Redesigning a Minibinder Against a Bradyrhizobium SPOR Domain-Containing Protein, Round by Round

The target was a SPOR domain-containing protein from Bradyrhizobium, possibly one domain of it: MKTAFTAWGQYPAATQAAPGAPDGNDSTGSYVVQVSSQRSEADAQASYKVLQDKFPGVLGAWAPIITRADAGTNGVFYRAAVGPFKTADEASQFCGTLKAAGGQCVVQRN

The binder was a 73-residue minibinder, and its starting sequence was the first running best: SMREIYRLLERLAKATSLREMRRIIREIGRVVRENGLERRVRENALGPLHFLVEAKEQEGYPGLKELFDEIFN

A model of the two together, with the target as the first chain:
């Protein structure tokens, strides 16, 4: 199994708690938090697993949302994200928690 | 080498100034050209680089996407 290196893949394990835990049936999730981007679906899934292992307190409870993005002349990317979040503030809080643990993320409107 | 590319990506993720971020992105471009790594970078590192550029712009560091497009077009 090939693991793509990322600039943040060497950070220590995250804390125990993750904000915005997936516990309810939110009828209107509008936002996601992207945590990686890769050239294939398999690599996106693998990179997410690596990130979960590095930040278990933040990402451990979240299944990845894998989406295909067409970047034009740069080709197709597969993005791993978590969510959905009802509001931008919830997504930003989650992203901020991940960054505080040493990760990287992008808040995106779904 | 691809190892140098990944080391530069790690530095980019940790960078806290726009000047440093621009220098690192340009250095990645230089290493790719000097070592003929265009296809390997496209296949293995362009996704992570594009993601980091987006993340840094969202943090308030403008102009990185434009620079990325200039170098990796």
């Amino acid at each position: 199994m090939k693991t793509a290196f990322t600039a943040w893949g060497q950070y220590p394990a995250a804390t125990q708690a993750a904000p915005g835990a997936p516990d309810g049936n939110d009828s209107t999730g509008s936002y996601v938090v992207q945590v990686s981007s890769q050239r294939s679906e398999a690599d996106a899934q693998a990179s997410y697993k690596v990130l979960q292992d590095k930040f278990p307190g933040v990402l451990g409870a979240w299944a990845p949302i894998i989406t295909r993005a067409d970047a034009g002349t740069n080709g197709v990317f597969y993005r791993a994200a978590v969510g959905p979040f009802k509001t931008a503030d919830e997504a930003s809080q989650f992203c901020g928690t991940l960054k505080a643990a040493g990760g990287q993320c992008v808040v995106q409107r779904n | 080498s691809m190892r140098e590319i990944y080391r530069l990506l790690e530095r980019l993720a940790k960078a806290t100034s726009l000047r440093e971020m621009r220098r690192i992105i340009r250095e990645i471009g230089r290493v790719v050209r000097e070592n003929g790594l265009e296809r390997r970078v496209r296949e293995n590192a362009l996704g992570p680089l594009h993601f980091l550029v987006e993340a840094k712009e969202q943090e308030g560091y403008p102009g990185l996407k434009e620079l990325f497009d200039e170098i990796f077009n």

Every structure and every outcome here was computed, not measured: a structure prediction model scored the interface, and the effect of each mutation was inferred from that score.

Round 1. Given F68Y, the variant was expected to equal the running best in binding the target, so the starting design stayed in place. Phe68 sat in the binder's helix 4 and packed against the target's Asn74, a strand residue. Tyr68 kept that same packing. The new hydroxyl group had no predicted partner on the target, which probably explains why so little changed: one aromatic ring had replaced another.

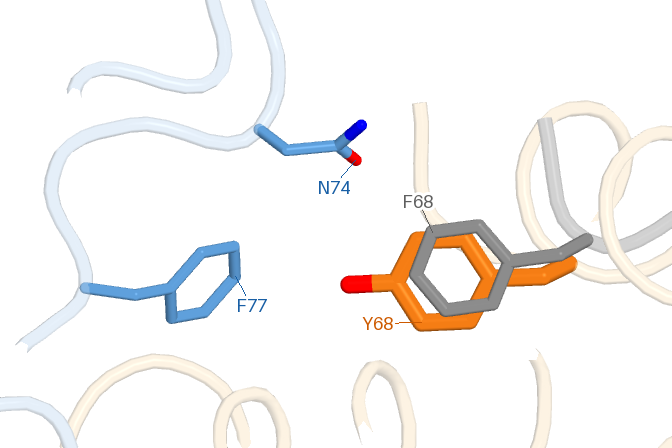
Close-up of F68Y near the target's Asn74 and Phe77, with the old side chain in gray, the new one in orange and the target's residues in blue. The close-ups each come from a single predicted structure, whose polar contacts are dashed; only those that persist from model to model count as bonds in the text.

Round 2. The bottom line on E10N/G47Q/D69T was much poorer predicted binding, and the starting design was kept. Glu10, in helix 1, had packed on the target's Ala7. Gly47, in helix 3, had only grazed Ser37 and Phe77, and Asp69, in helix 4, had skimmed Asn74. The model could not place the variant with any confidence, so its new contacts are unknown. Gln47 put a longer, polar side chain beside Phe77, which may have suited that aromatic surface badly, but three mutations arrived together and none can be singled out.

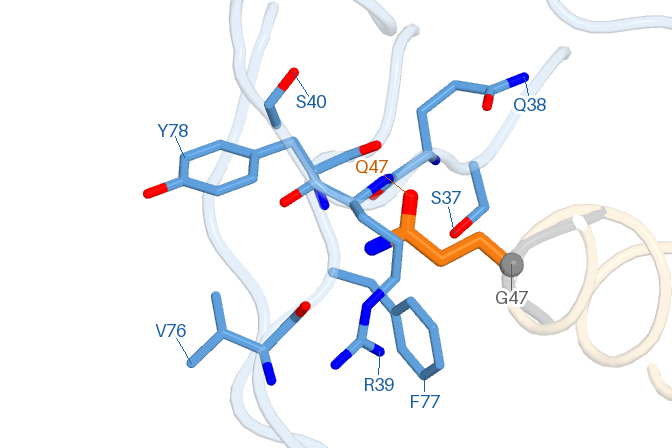
Close-up of G47Q, laid onto the earlier design's pose, near the target's Ser37, Gln38, Arg39 and Phe77.

Round 3. Following A55I/E59W/F68D, this binder was predicted to bind the target far less tightly, and the starting design again remained the running best. Before the change, Glu59 in helix 3 packed on the target's Lys99 and formed a salt bridge with it. Ala55, on the same helix, lightly touched Gln104, Cys105 and Val106, while Phe68 packed on Asn74. No reliable pose emerged for the variant. Tryptophan carries no charge and could not have kept the salt bridge to Lys99, a likely part of the loss. The shares owed to Ile55 and Asp68 could not be separated from it.

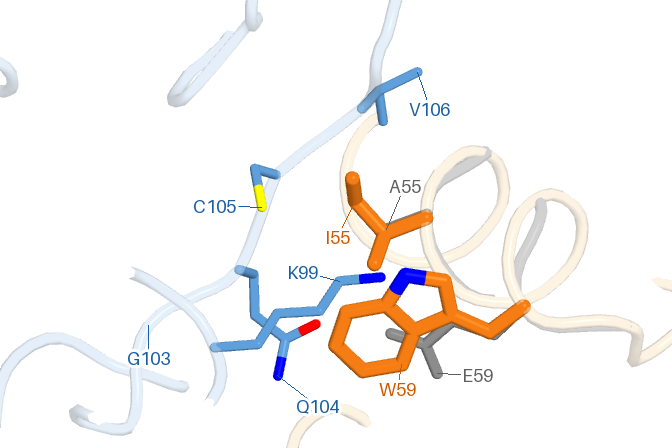
Close-up of A55I and E59W, laid onto the earlier design's pose, near the target's Lys99, Gln104, Cys105 and Val106.

Round 4. Assuming the binder acquired G47P/E54Q, the complex with the target was predicted to be more stable, and this design became the running best. At position 47, glycine had merely brushed Ser37 and Phe77; proline packed on Ser37, Gln38, Arg39 and Phe77. At position 54, the salt bridge between Glu54 and the target's Arg79 disappeared, leaving Gln54 in light contact with Gln34, Val106 and Gln108. Phe51 also stopped packing on Ser36. The broader nonpolar contact from Pro47 may have outweighed the lost salt bridge, though the two mutations were not tested apart.

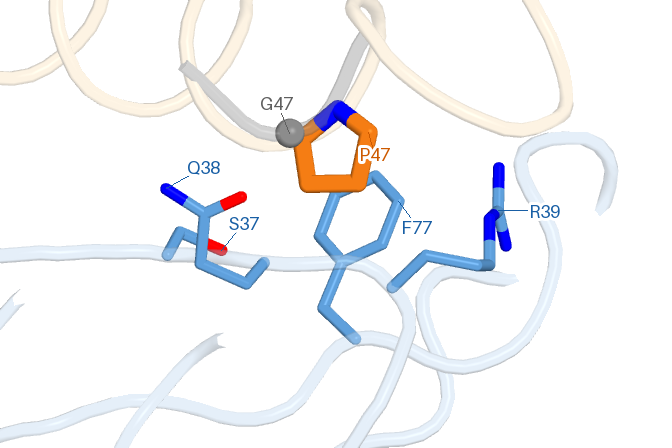
Close-up of G47P near the target's Ser37, Gln38, Arg39 and Phe77.

Round 5. Given E10K/A13I/A55K, the variant was expected to fall far short of the running best in binding the target, so the round 4 design was retained. By now Glu10 had no steady contact with the target. Ala13 in helix 1 gave a hydrogen bond from its backbone to Gln104, and Ala55 grazed Lys99, Gln104, Cys105 and Val106. The variant's pose was too uncertain to read. Lys55 would have brought a second positive charge near the target's Lys99, a plausible source of repulsion, but the blame may equally lie with the mutations in helix 1.

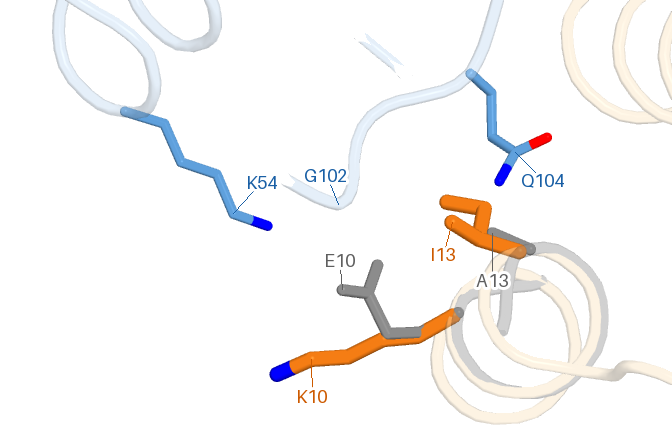
Close-up of A13I and E10K, laid onto the earlier design's pose, near the target's Lys54, Gly102 and Gln104.

Round 6. The bottom line on F51T was much poorer predicted binding, and the running best did not change. This was a single mutation, so the result belongs to position 51 alone. Phe51, in helix 3, had packed on Gln34, Val35, Ser37, Gln104, Cys105 and Val106, a patch drawn from both strands and loops of the target. With threonine there, the model lost confidence in how the two proteins met. Threonine is much smaller and has no aromatic ring, so it probably could not fill the space that phenylalanine had occupied.

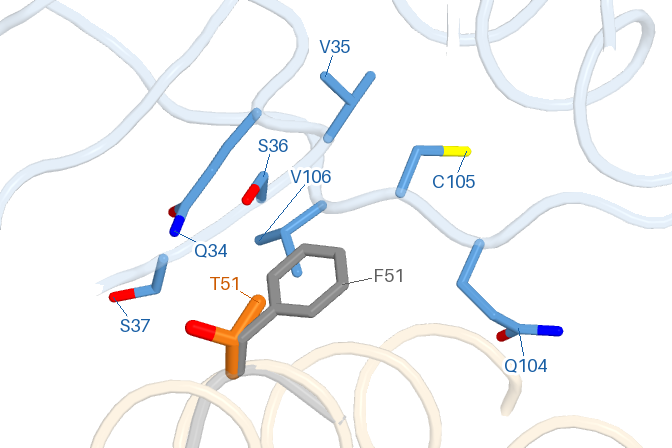
Close-up of F51T, laid onto the earlier design's pose, near the target's Gln34, Val35, Gln104, Cys105 and Val106.

Round 7. Following P47R/K56M/Q58E, this binder was predicted to bind the target far less tightly, and the round 4 design carried on. Pro47 had been packing on Ser37, Gln38, Arg39 and Phe77. Lys56 barely reached Gln104. Gln58, further along helix 3, packed on Val106 and Val107, and its side chain hydrogen-bonded to the backbone of Val107. The variant had no dependable pose. Arg47 would have placed a positive charge close to the target's own Arg39, a likely handicap, although Glu58 disturbed a second contact site in the same round.

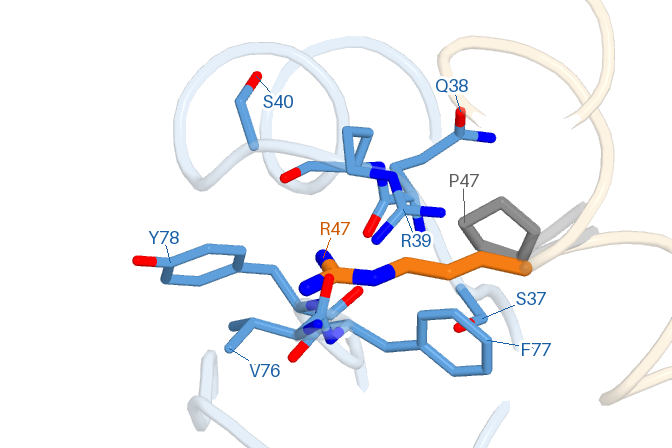
Close-up of P47R, laid onto the earlier design's pose, near the target's Ser37, Gln38, Arg39 and Phe77.

Round 8. Assuming the binder acquired A13F/F51Y/K56S, the complex with the target was predicted to be far less stable, and the running best stood. Ala13 had supplied its backbone hydrogen bond to Gln104, Phe51 had covered the patch around Val35 and Val106, and Lys56 had just touched Gln104. Once more the variant's placement could not be trusted. Tyr51 kept an aromatic ring but added a polar hydroxyl where phenylalanine had packed, which may have been unwelcome. Phe13, a far bulkier residue than alanine, is an equally possible culprit.

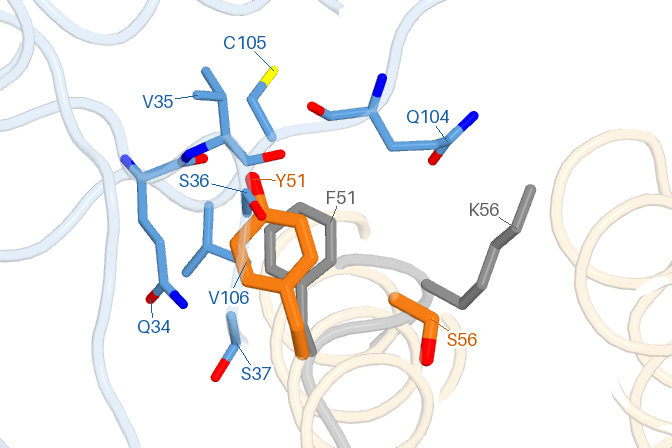
Close-up of F51Y and K56S, laid onto the earlier design's pose, near the target's Gln34, Val35, Gln104, Cys105 and Val106.

Round 9. Given E10D/P47H/F51W, the variant was expected to fall far short of the running best in binding the target, so the round 4 design was kept. Glu10 still lacked a steady target contact, which made Pro47 and Phe51 the two altered residues with clear roles: the first against Ser37, Gln38, Arg39 and Phe77, the second against the Val35 and Val106 patch. The model found no convincing pose for the variant. Tryptophan is larger than phenylalanine and may have been too big for that site, but His47 changed the neighboring contact at the same time.

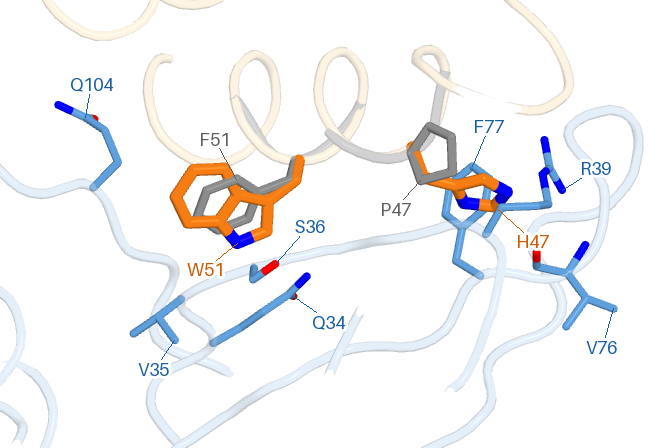
Close-up of F51W and P47H, laid onto the earlier design's pose, near the target's Gln34, Val35, Arg39, Phe77 and Gln104.

Round 10. The bottom line on A13Q/L52K/A55R was much poorer predicted binding, and the running best was unchanged. All three residues had met the target near Gln104: Ala13 through its backbone hydrogen bond, Leu52 by packing, and Ala55 by light contact that also reached Lys99, Cys105 and Val106. What replaced those contacts is unknown, because the variant's pose was unreliable. Arg55, like Lys55 in round 5, would have added positive charge near Lys99, which may have contributed. The round does not show which mutation mattered most.

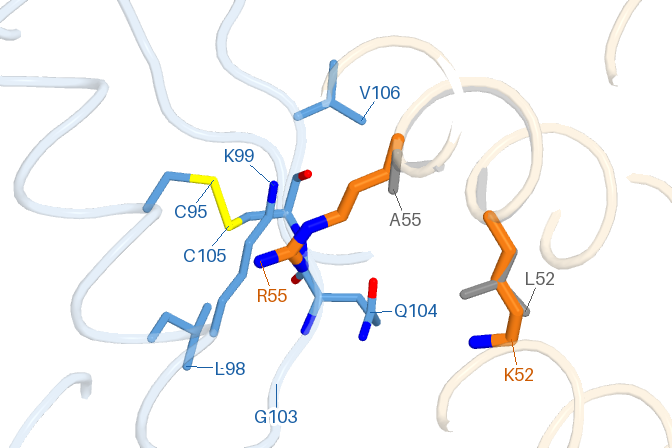
Close-up of A55R and L52K, laid onto the earlier design's pose, near the target's Lys99, Gln104, Cys105 and Val106.

Round 11. Following H50F/Q58H, this binder was predicted to bind the target far less tightly, and the round 4 design stayed the running best. This time the variant's contacts could be read. His50, in helix 3, had packed on the target's Phe77, and Phe50 did the same. His58 still packed on Val106 and Val107, but the side-chain hydrogen bond to the backbone of Val107 was gone. That missing bond is the clearest candidate for the drop, though a contribution from Phe50 cannot be excluded.

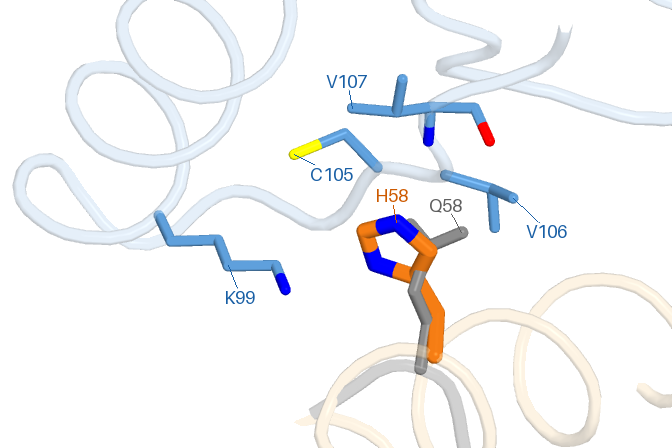
Close-up of Q58H near the target's Lys99, Cys105, Val106 and Val107.

Round 12. Assuming the binder acquired K14R/M21A/F68Y, the complex with the target was predicted to be more stable, and this design became the new running best. Position 14 in helix 1 and position 21 in helix 2 had no steady target contact before or after. Tyr68 kept its packing on Asn74 and now also hydrogen-bonded to it. Elsewhere, Gln54 began packing on Val106, while Leu46 ceased to pack on Asn74. The new polar contact at Asn74 may have helped, but F68Y alone had made no real difference in round 1, so the credit remains open.

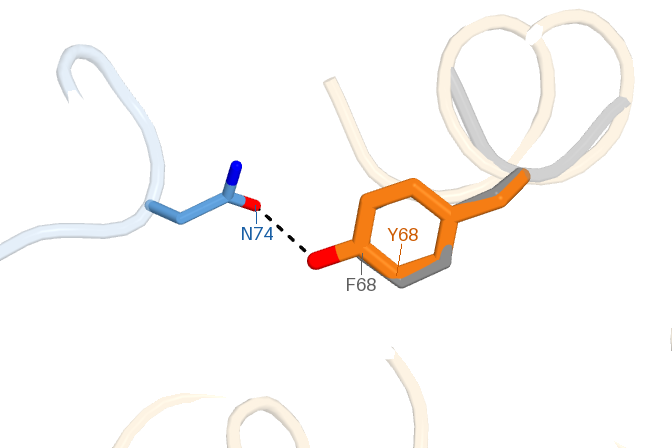
Close-up of F68Y beside the target's Asn74, with the old binder laid onto the new pose.

Round 13. Given L9V/Q58I, the variant was expected to fall far short of the running best in binding the target, so the round 12 design was retained. Leu9, in helix 1, had only a faint contact with the target's Trp8. Gln58 had its usual packing on Val106 and Val107, plus the hydrogen bond to Val107's backbone. The variant could not be positioned with confidence. An isoleucine side chain cannot form hydrogen bonds, so that link to Val107 was necessarily lost, a probable cause of at least part of the decline.

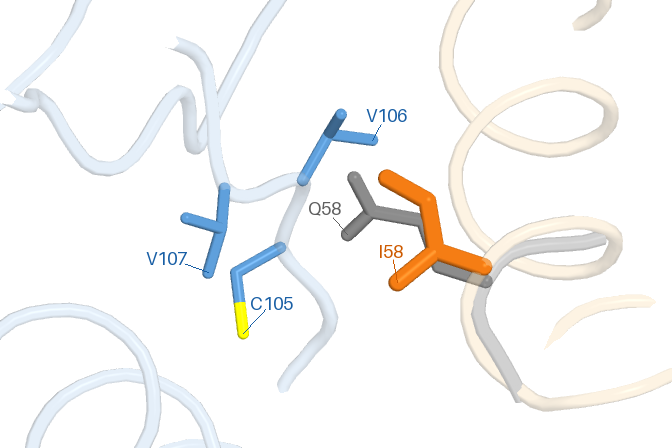
Close-up of Q58I, laid onto the earlier design's pose, near the target's Cys105, Val106 and Val107.

Round 14. The bottom line on Y6N/Q58V was much poorer predicted binding, and the round 12 design remained in front. Tyr6, near the start of helix 1, had packed on the target's Gly9 and Tyr11. Gln58 had been doing the same double duty as before. The model again offered no trustworthy pose. Valine, like isoleucine, has no side-chain group to hydrogen-bond with Val107, which may account for some of the loss. Asn6 also gave up an aromatic ring, so the two effects remain tangled.

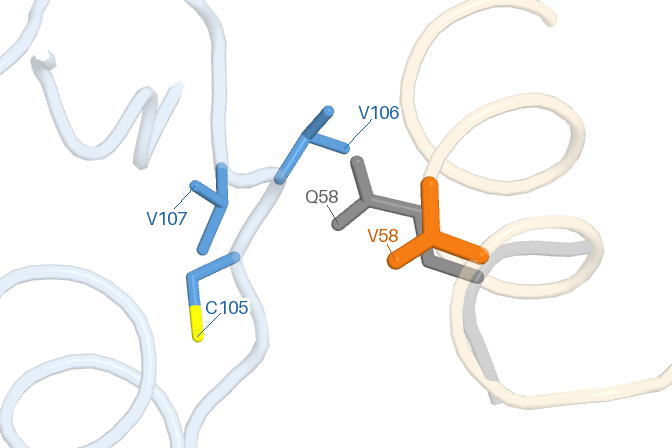
Close-up of Q58V, laid onto the earlier design's pose, near the target's Cys105, Val106 and Val107.

Round 15. Following P48H, this binder was predicted to bind the target more tightly, and it became the running best. The mutation stood alone, so the gain belongs to it. The contacts, however, do not explain it. Pro48, in helix 3, had packed on the target's Trp8; His48 gave that up and only skimmed Ser37. Arg42 of the binder also came close to the target's Arg39, a pairing of like charges that would not normally be counted as a benefit.

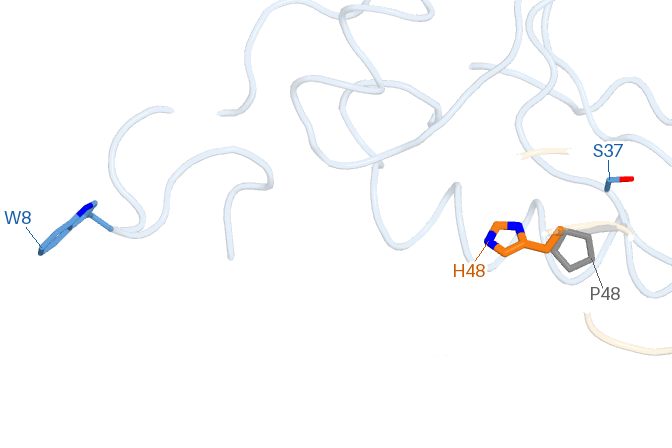
Close-up of P48H near the target's Trp8 and Ser37.

Round 16. Assuming the binder acquired A13D/P47G/L52F, the complex with the target was predicted to be far less stable, and the round 15 design was kept. Asp13 still hydrogen-bonded to Gln104, and Phe52 packed on Gln104 as Leu52 had. Gly47 merely brushed Ser37, Arg39 and Phe77, where Pro47 had packed firmly and reached Gln38 too. Arg42 lost its backbone hydrogen bond to Arg39 and its side-chain hydrogen bond to the backbone of Thr73. Glu43 gained packing on Arg39, and Ala55 on Gln104. The thinner contact at position 47 and the lost hydrogen bonds probably outweighed those gains.

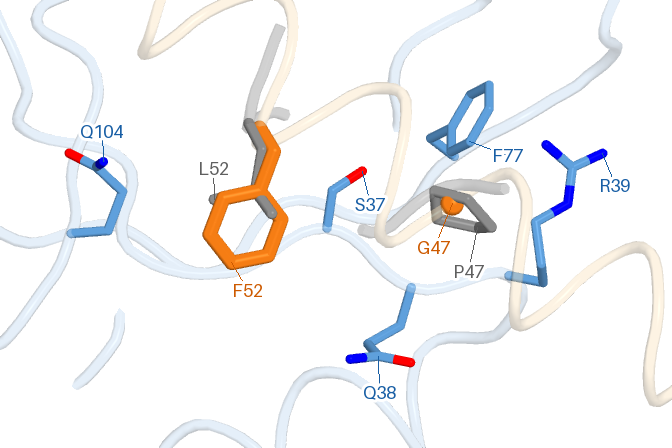
Close-up of P47G and L52F near the target's Ser37, Gln38, Arg39, Phe77 and Gln104.

Round 17. Given R42I/Q54L, the variant was expected to fall short of the running best in binding the target, by a clear but not drastic margin, and the round 15 design stayed. Arg42, in helix 3, had made a backbone hydrogen bond to Arg39 and a side-chain one to the backbone of Thr73. Ile42 had no steady target contact. Leu54 packed on Val106 just as Gln54 had. Isoleucine's side chain cannot hydrogen-bond, so the lost link to Thr73 is a likely reason, even though Arg42's closeness to Arg39 was relieved as well.

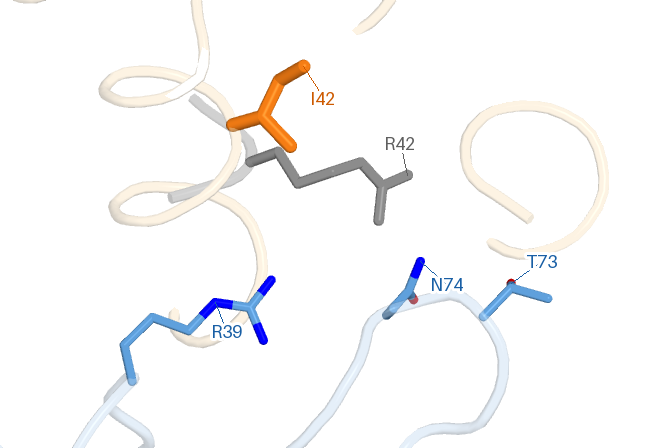
Close-up of R42I near the target's Arg39, Thr73 and Asn74.

Round 18. The bottom line on H50E/Q58Y was much poorer predicted binding, and the running best was not replaced. Glu50 kept its packing on Phe77 and added a salt bridge with the target's Arg79. Tyr58 packed on Cys95, Val106 and Val107 and hydrogen-bonded to Ser92, but the bond to Val107's backbone was lost. Ala13 gained packing on Gln104, Arg42 lost its backbone hydrogen bond to Arg39, and Gln54 no longer packed on Val106. The new contacts evidently did not make up for the old ones, and the lost bond to Val107 may be part of the reason.

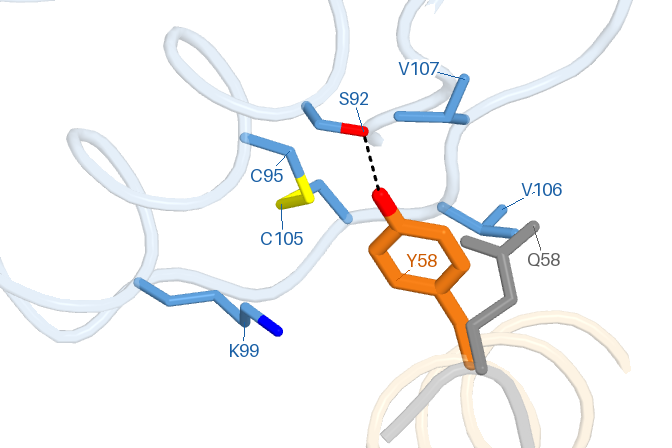
Close-up of Q58Y near the target's Ser92, Cys95, Lys99, Val106 and Val107.

The overall best was therefore the round 15 design, which carried K14R/M21A/G47P/P48H/E54Q/F68Y and was predicted to bind far better than the starting design: SMREIYRLLERLARATSLREARRIIREIGRVVRENGLERRVRENALPHLHFLVQAKEQEGYPGLKELYDEIFN

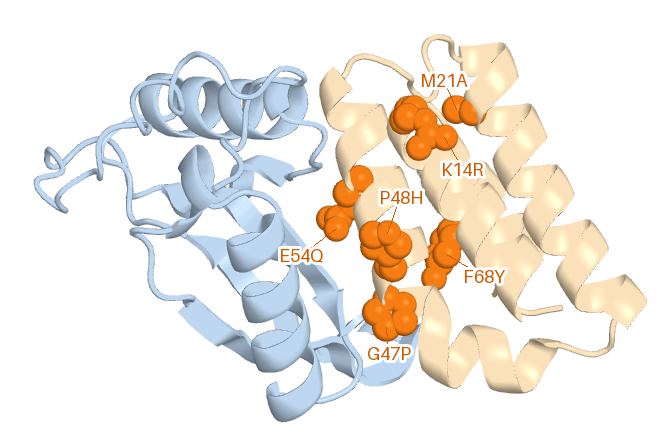
The whole final complex, with the target in pale blue, the binder in pale orange and the side chains that differ from the start as orange spheres.

What did this target want from a binder? The predictions favored a helix 3 that carried most of the interface. The firmest lesson was at position 51: keep phenylalanine against Gln34, Val35, Gln104, Cys105 and Val106. Threonine failed there on its own; tyrosine and tryptophan failed only in company, so the case against them is weaker.

Position 58 favored glutamine, which packed on Val106 and Val107 while its side chain held Val107's backbone. Glutamate, histidine, isoleucine, valine and tyrosine all came with large predicted losses, though always beside another mutation. Packing alone did not appear to be enough.

Position 47 favored compact, nonpolar proline against Ser37, Gln38, Arg39 and Phe77. Glycine made thinner contact, and rounds with glutamine, arginine or histidine there fared badly. Arginine at 42 was worth keeping for its hydrogen bonds, and glutamate at 59 for its salt bridge with Lys99, each with the caution that its replacement was tested in company.

Near Gln104, the predictions favored leaving alanine at 13 and 55 and leucine at 52. Larger or charged replacements appeared only in losing combinations, and extra positive charge near Lys99 looked especially unpromising. Tyrosine at 68 was at least harmless and could hydrogen-bond to Asn74. Histidine at 48 was favored for reasons the contacts did not reveal. Finally, a salt bridge with Arg79 was no guarantee of success: losing one at position 54 accompanied a gain, and adding one at position 50 accompanied a large loss.